The target is the leucine-responsive regulatory protein of Microbulbifer, a member of a family of bacterial transcription regulators.

Target sequence: MKIDRHNLKILQALQTNARISNLNLSEQIGLSESACLARVKRLTSERYIREFHAEVNLDKVRHAEFYVNVALKRQDARTSESFRRAINEIPQIVSCVKMSGEFDYMLRFVCPDAADFNQVSEQLLANEDAAISRMTSHLVIEKTKPFTGYPLELLFQD

Starting minibinder, 65 residues: GYIRITLTLRVQGKEMTLVLLFDKDDKKIAERVNEVLDVNMKAQKKLAKKFPDGEVTLIVEDLDN

In silico complex, binder last:
């Protein structure tokens, strides 16, 4: 499916307010309710829209957040798979990306406090299945620009 | 001014580094950073003692000097 102007506006609107009613969305886009609903259903079935999540405001909750760079002992698919399995069992690790460069992965930790972070990171370092040779951690001091959505007009440009 | 603290644990051929970069003049942030440092350094020194090659190093850099 090509993303036309209407579908782009739908994605933009839902990215800002996923609880928008189909009536209000259709009015905003300039479509009938049935046409808008069909487009949202198709965007979902074709996985342009994967899921909806609430963004929990962690400013209301005491926590410690760290970004952790990880270098593995070896650069092969078996080692990467073993590492990925090990971190998937750790709920404090809320995201992981594979990177090019000096480190292989960047992890985002959200922990109740620094003691919990230290305990989890030491357990991960000691886990031979994780195959970690080096970890570098940075405490998050402030979130100066929170995620508010992707720049869809720039990304869907032909 | 800004301070960078680098705490490194080396044990069994592995390395774990904590980097804390902060404005020392922001008292609330400095207190939080010191708490994180104290917790990690105490725990890392305890772990390092369990291994003959265990080592903990601390580097403090004043980035304004």
């Amino acid at each position: 499916m090509k993303i036309d102007r209407h579908n782009l506006k739908i994605l933009q609107a839902l990215q800002t307010n996923a609880r928008i009613s189909n009536l209000n969305l259709s009015e905003q886009i300039g479509l009938s309710e049935s046409a808008c609903l069909a487009r949202v259903k198709r965007l979902t079935s074709e996985r342009y829209i994967r899921e909806f999540h609430a963004e929990v405001n962690l400013d209301k909750v005491r926590h410690a957040e760290f970004y952790v760079n990880v270098a593995l002992k070896r650069q092969d698919a078996r080692t990467s798979e073993s590492f990925r399995r090990a971190i998937n069992e750790i709920p404090q690790i809320v995201s992981c990306v594979k990177m090019s460069g000096e480190f292989d992965y960047m992890l985002r930790f959200v922990c109740p406090d620094a003691a919990d972070f230290n305990q989890v990171s030491e357990q991960l370092l000691a886990n031979e299945d994780a195959a970690i040779s080096r970890m570098t951690s940075h405490l998050v001091i402030e979130k100066t620009k929170p995620f508010t959505g992707y720049p869809l007009e720039l990304l869907f440009q032909d | 001014g800004y301070i960078r603290i680098t705490l490194t644990l080396r044990v069994q051929g592995k390395e774990m580094t904590l980097v804390l970069l902060f404005d020392k003049d922001d008292k609330k942030i400095a207190e939080r950073v010191n708490e994180v440092l104290d917790v990690n350094m105490k725990a890392q020194k305890k772990l390092a003692k369990k291994f003959p090659d265990g080592e903990v190093t601390l580097i403090v850099e004043d980035l304004d000097n």

The site includes a target strand running from Ser133 to Leu139, nonpolar side chains such as Phe66 and Ile141, and a helix bearing Ala114, Asn118, Glu122 and Leu125. The binder pairs its second strand with the target strand and lays its first helix across the neighbouring surface. All structures and binding outcomes here are computed, not measured.

Binder Arg32, in the helix, hydrogen-bonds to the backbone of target Val140. If arginine 32 to valine were adopted, would it be worth keeping?

Prediction: Not especially; binding barely changes. Valine loses the hydrogen bond and only grazes target Leu139, suggesting that the bond contributes little. The starting design remains the current lead.

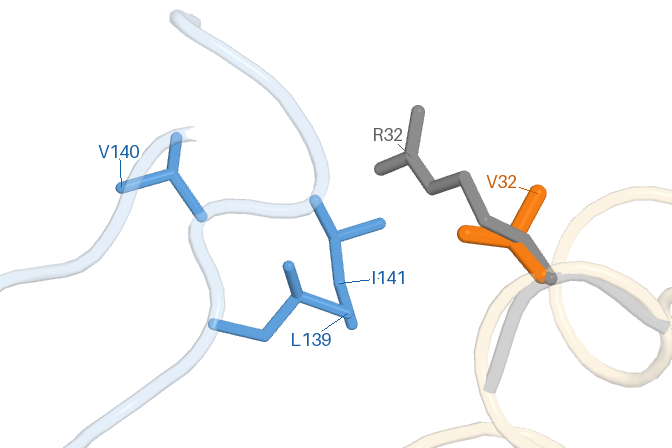
Arginine 32 to valine, with the old side chain gray, the new one orange, and target Leu139, Val140 and Ile141 blue. Only one of the repeated predictions is pictured each time, with dashes for its possible hydrogen bonds; the text follows the consensus of the predictions, so the two can differ.

Does changing that same binder residue, arginine 32, to tyrosine weaken or strengthen binding?

Prediction: It strengthens binding, and this variant becomes the current lead. Tyr32 rests against target Leu139, where a broad ring probably covers nonpolar surface that valine hardly reaches.

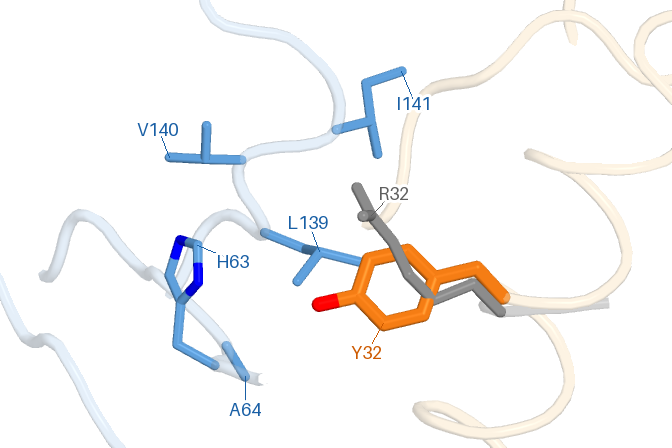
Arginine 32 to tyrosine, near target His63, Ala64 and Leu139.

Binder Asn40, also in the helix, lies against target Asn118. Does asparagine 40 to threonine improve binding, or is it a liability?

Prediction: It improves binding and is carried forward. Thr40 keeps the contact and adds a hydrogen bond to Asn118, which binder Ala43 now touches too. A compact hydroxyl-bearing side chain may let the helices fit more closely.

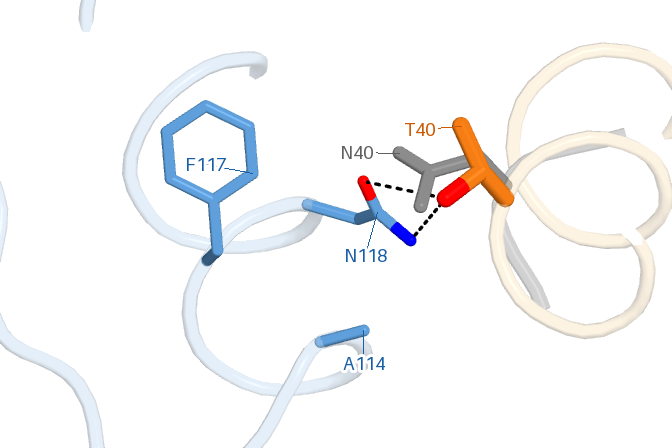
Asparagine 40 to threonine, near target Ala114, Phe117 and Asn118.

Ile29 in the binder helix touches Ile141 in a target loop. If isoleucine 29 to threonine were adopted, would it be worth keeping?

Prediction: No, binding declines sharply in this design. The variant cannot be placed reliably on the target. Making a nonpolar contact smaller and more polar may be costly here, though that cost could depend on the rest of the interface.

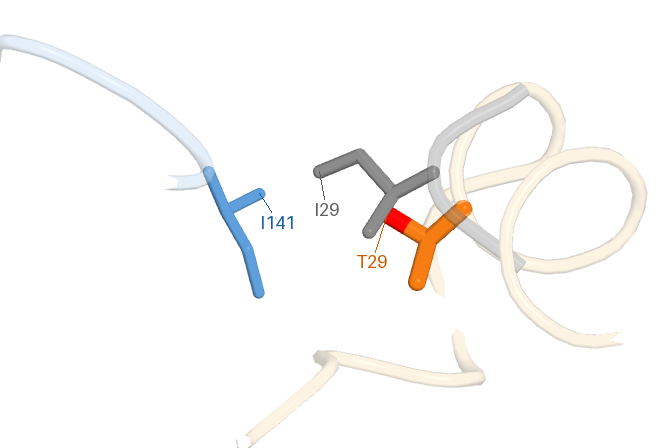
Isoleucine 29 to threonine, laid onto the earlier design's pose beside target Ile141.

Leu47, farther along the binder helix, contacts target Glu122. Does leucine 47 to arginine weaken or strengthen binding?

Prediction: Neither; it holds steady, and the current lead keeps leucine. Arg47 touches Glu122 without forming a salt bridge, which may be why the opposite charge brings no clear gain.

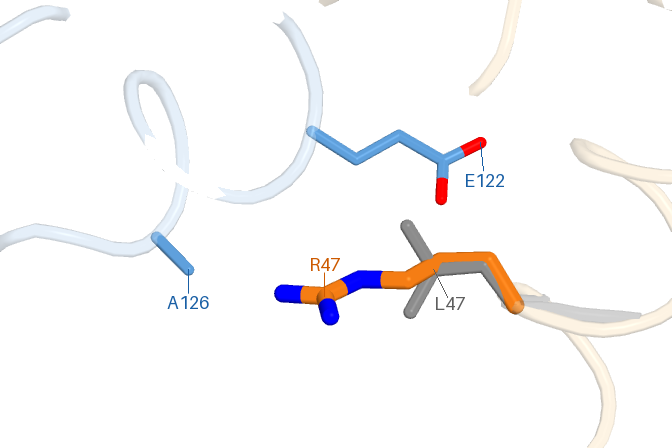
Leucine 47 to arginine, near target Glu122 and Ala126.

Binder Thr40 hydrogen-bonds to target Asn118. Does threonine 40 to tyrosine improve binding, or is it a liability?

Prediction: It is a liability, so threonine stays. Tyr40 touches target Phe117 and Asn118 and hydrogen-bonds to Ser121, but the bond to Asn118 disappears. Binder Met16 and Ala43 also lose their respective contacts with target Glu122 and Asn118, as though the ring wedges the surfaces apart.

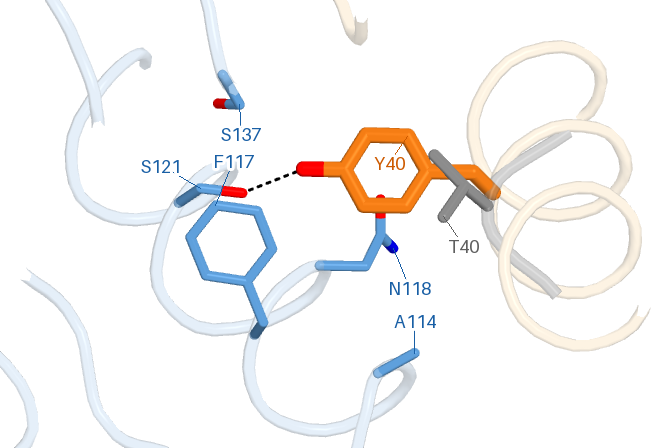
Threonine 40 to tyrosine, near target Phe117, Asn118 and Ser121.

Leu20, on the binder's second strand, meets target Leu139. Would leucine 20 to valine be worth keeping?

Prediction: Not especially; binding barely changes, and leucine stays. Val20 still reaches Leu139, so a shorter nonpolar side chain seems sufficient.

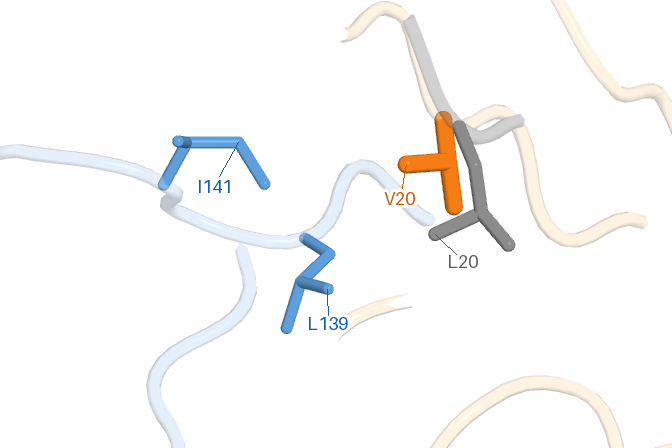
Leucine 20 to valine, near target Leu139 and Ile141.

Val39 in the binder helix nestles against target Ala114 and Ala115. Does valine 39 to histidine weaken or strengthen binding?

Prediction: It weakens binding greatly and is dropped. His39 loses both alanine contacts and instead makes a backbone hydrogen bond with target Asn118. The larger, polar ring probably fits poorly where the helices approach closely.

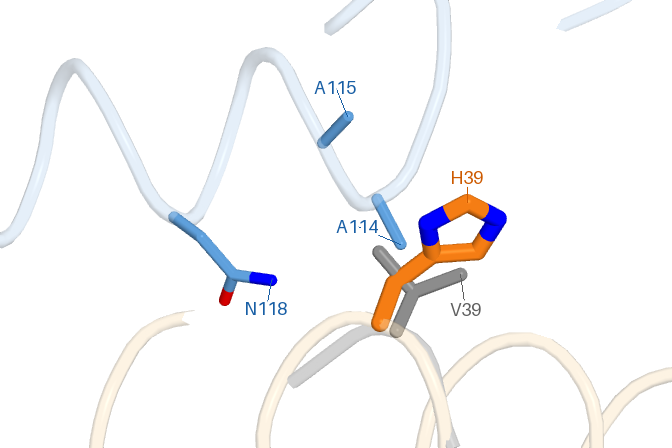
Valine 39 to histidine, near target Ala114, Ala115 and Asn118.

Binder Tyr32 leans on target Leu139. Does tyrosine 32 to glutamine improve binding, or is it a liability?

Prediction: It is a liability, and tyrosine is retained. Gln32 also touches Leu139, so the contact alone does not explain the decline. A flexible polar amide may cover leucine less effectively than an aromatic ring.

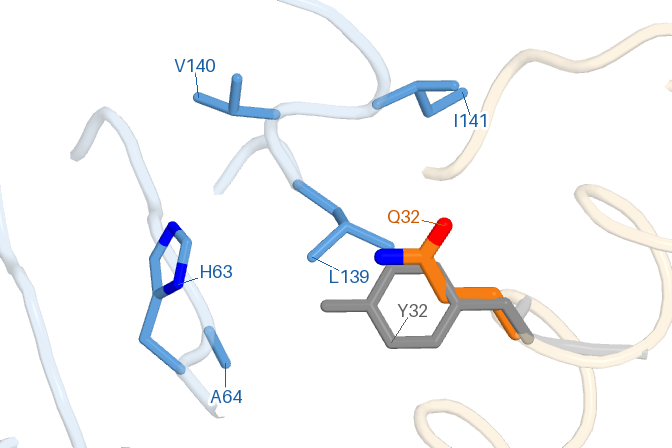
Tyrosine 32 to glutamine, near target His63, Ala64 and Leu139.

Binder Leu47 still sits against target Glu122. If leucine 47 to phenylalanine were adopted, would it be worth keeping?

Prediction: Not especially; binding is about the same, and the current lead stands. Phe47 keeps the Glu122 contact. Elsewhere, binder Lys14 gains contact with target Lys73, while binder Thr17 loses contact with target Thr136. Extra nonpolar bulk apparently offers little beside a carboxylate.

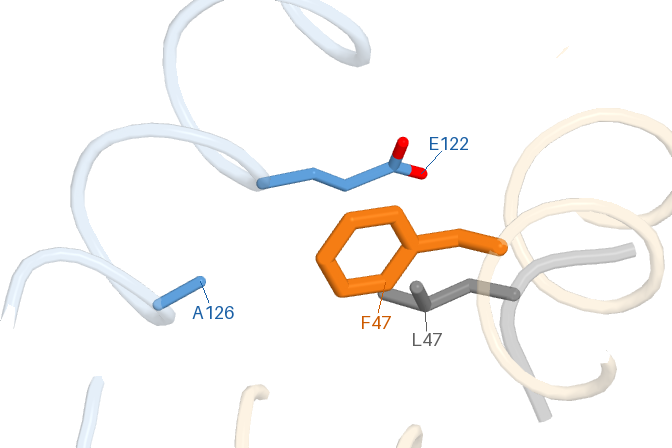
Leucine 47 to phenylalanine, near target Glu122 and Ala126.

On the binder's second strand, Glu15 pairs its backbone with target Ser133 and Met135 and touches Arg134, while Met16 contacts target Ser121, Glu122 and Leu125. Binder Tyr32 and Leu47 meet target Leu139 and Glu122, respectively. Does combining glutamate 15 to arginine, methionine 16 to valine, tyrosine 32 to alanine and leucine 47 to phenylalanine weaken or strengthen binding?

Prediction: It weakens binding greatly, leaves no dependable bound arrangement, and is discarded. Losing the tyrosine ring, shortening residue 16 and putting a positive charge near target Arg134 could each contribute. Phe47 alone is neutral, but the blame cannot be pinned on any one substitution.

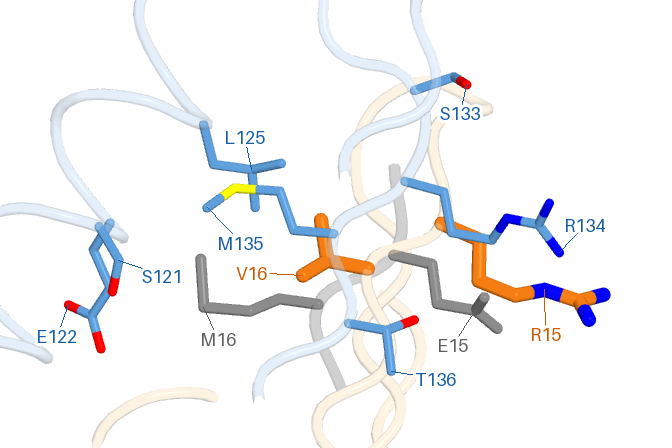
Methionine 16 to valine and glutamate 15 to arginine, laid onto the earlier design's pose near target Leu125, Arg134 and Met135.

Val36 in the binder helix sits among target Phe66, Ala114 and Leu139. Does valine 36 to arginine improve binding, or is it a liability?

Prediction: It is a severe liability, so valine stays. How the variant would sit on the target is uncertain. A long, charged side chain probably finds neither room nor a compensating charge in this nonpolar patch.

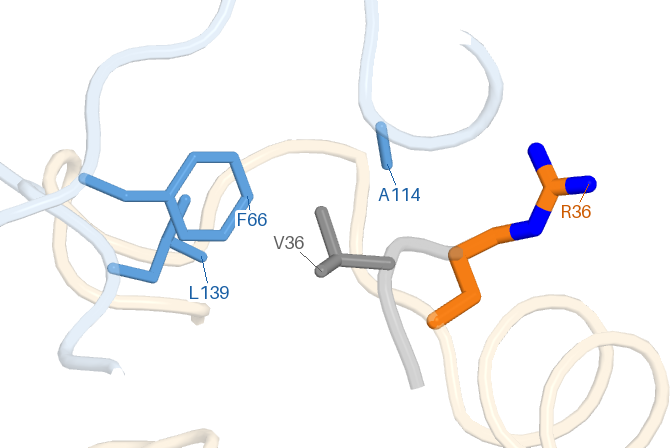
Valine 36 to arginine, laid onto the earlier design's pose near target Phe66, Ala114 and Leu139.

Val11, on the binder's first strand, has no consistent target contact, and Gln44 in its helix only brushes target Glu122. Binder Met16 touches target Ser121, Glu122 and Leu125, and binder Ile29 touches target Ile141. Would valine 11 to tyrosine, methionine 16 to arginine, isoleucine 29 to threonine and glutamine 44 to phenylalanine be worth keeping together?

Prediction: Yes, binding improves, and all four enter the current lead. Tyr11 reaches target Leu125, while Arg16 hydrogen-bonds to target Asn118 and lies along Ser121, Leu125 and Met135. Phe44 makes no lasting contact, and binder Lys14 no longer sits close to the like-charged target Lys73.

Thr29 touches Ile141 and is tolerated here despite its heavy cost alone. The new contacts may compensate for it, but no single substitution can be credited.

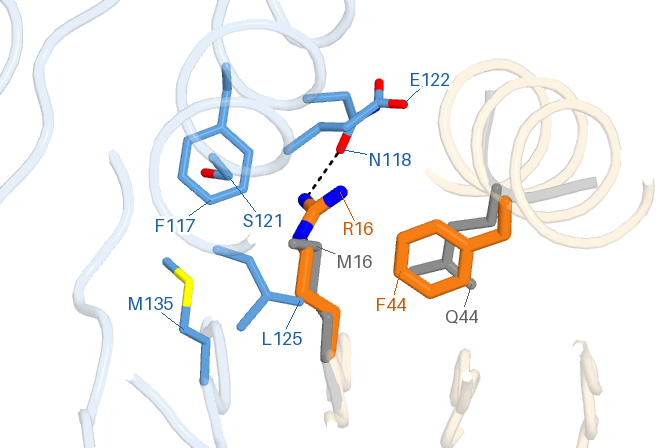
Methionine 16 to arginine and glutamine 44 to phenylalanine, shown with target Asn118, Ser121, Glu122, Leu125 and Met135.

Binder Glu15 pairs with target Ser133 and Met135 and lies against Arg134. Does glutamate 15 to glutamine weaken or strengthen binding?

Prediction: Neither; it is steady, and glutamate stays. Gln15 preserves the backbone hydrogen bonds and the Arg134 contact, suggesting that the negative charge is dispensable.

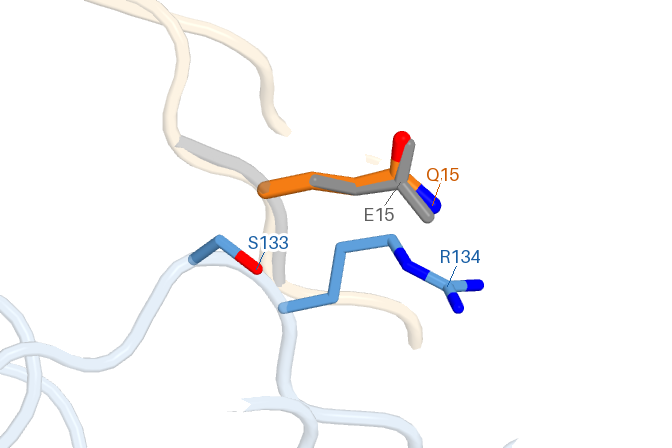
Glutamate 15 to glutamine, near target Ser133 and Arg134.

Binder Arg16 hydrogen-bonds to target Asn118 and touches Ser121, Leu125 and Met135. Does arginine 16 to glutamate improve binding, or is it a liability?

Prediction: It is a liability, so arginine remains. Glu16 hydrogen-bonds to Ser121 and still touches Met135, but loses Asn118 and Leu125, while binder Lys14 again approaches target Lys73. Shorter reach and a negative charge near target Glu122 are plausible causes.

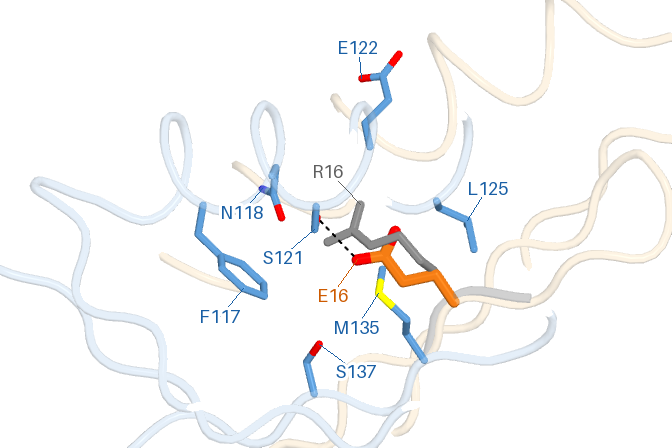
Arginine 16 to glutamate, near target Asn118, Ser121, Glu122 and Met135.

Binder Leu47 contacts target Glu122, now in a design containing Tyr11 and Arg16. Would leucine 47 to arginine be worth keeping in this setting?

Prediction: Yes, binding improves, and the variant becomes the current lead. Arg47 now forms a salt bridge with Glu122, and binder Tyr11 gains contact and a hydrogen bond with that same glutamate, although binder Lys14 is again near target Lys73. Since this substitution is neutral in the earlier design, its changed neighbours probably help align the charge pair.

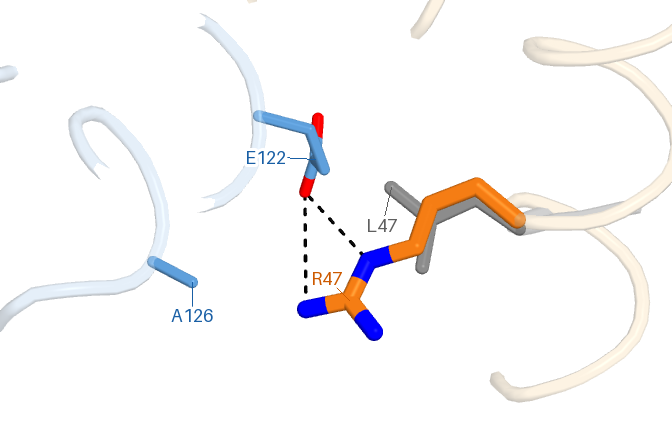
Leucine 47 to arginine, shown with target Glu122 and Ala126.

This last variant is the best overall, with predicted binding far better than that of the starting design. It carries valine 11 to tyrosine, methionine 16 to arginine, isoleucine 29 to threonine, arginine 32 to tyrosine, asparagine 40 to threonine, glutamine 44 to phenylalanine and leucine 47 to arginine. In its confidently modelled interface, binder Arg16 also forms a salt bridge with target Glu122, as binder Glu35 does with target Arg62.

Final sequence: GYIRITLTLRYQGKERTLVLLFDKDDKKTAEYVNEVLDVTMKAFKKRAKKFPDGEVTLIVEDLDN

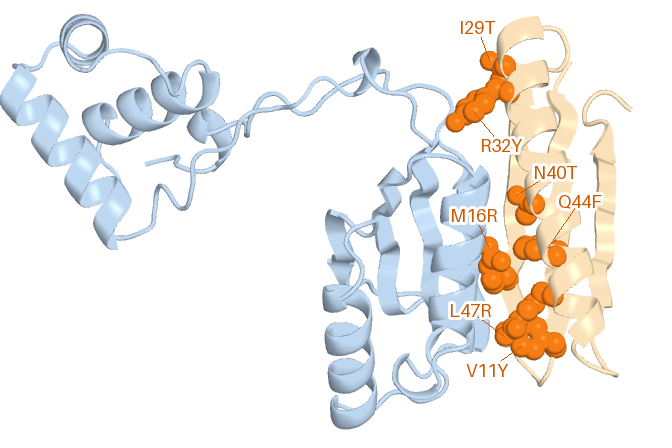
The final complex, with the target pale blue, the binder pale orange, and side chains that differ from the start as orange spheres.

The predictions favor a binder whose residues 15, 17 and 19 pair through their backbones with the target strand. They favor compact nonpolar side chains at binder positions 36 and 39, facing target Phe66, Ala114, Ala115 and Leu139, and an aromatic ring at 32 against Leu139. Position 20 accepts either leucine or valine. Along the target helix, they favor a small hydrogen-bonding residue at binder position 40 for Asn118, and the combination of binder Tyr11, Arg16 and Arg47 around target Glu122 and Leu125.

They argue against a long charged residue at binder position 36, bulky rings at 39 or 40, a negative charge at 16, and removing the ring at 32. Threonine at 29 is tolerated only in the company of other substitutions, so each change is best judged in the design that will carry it.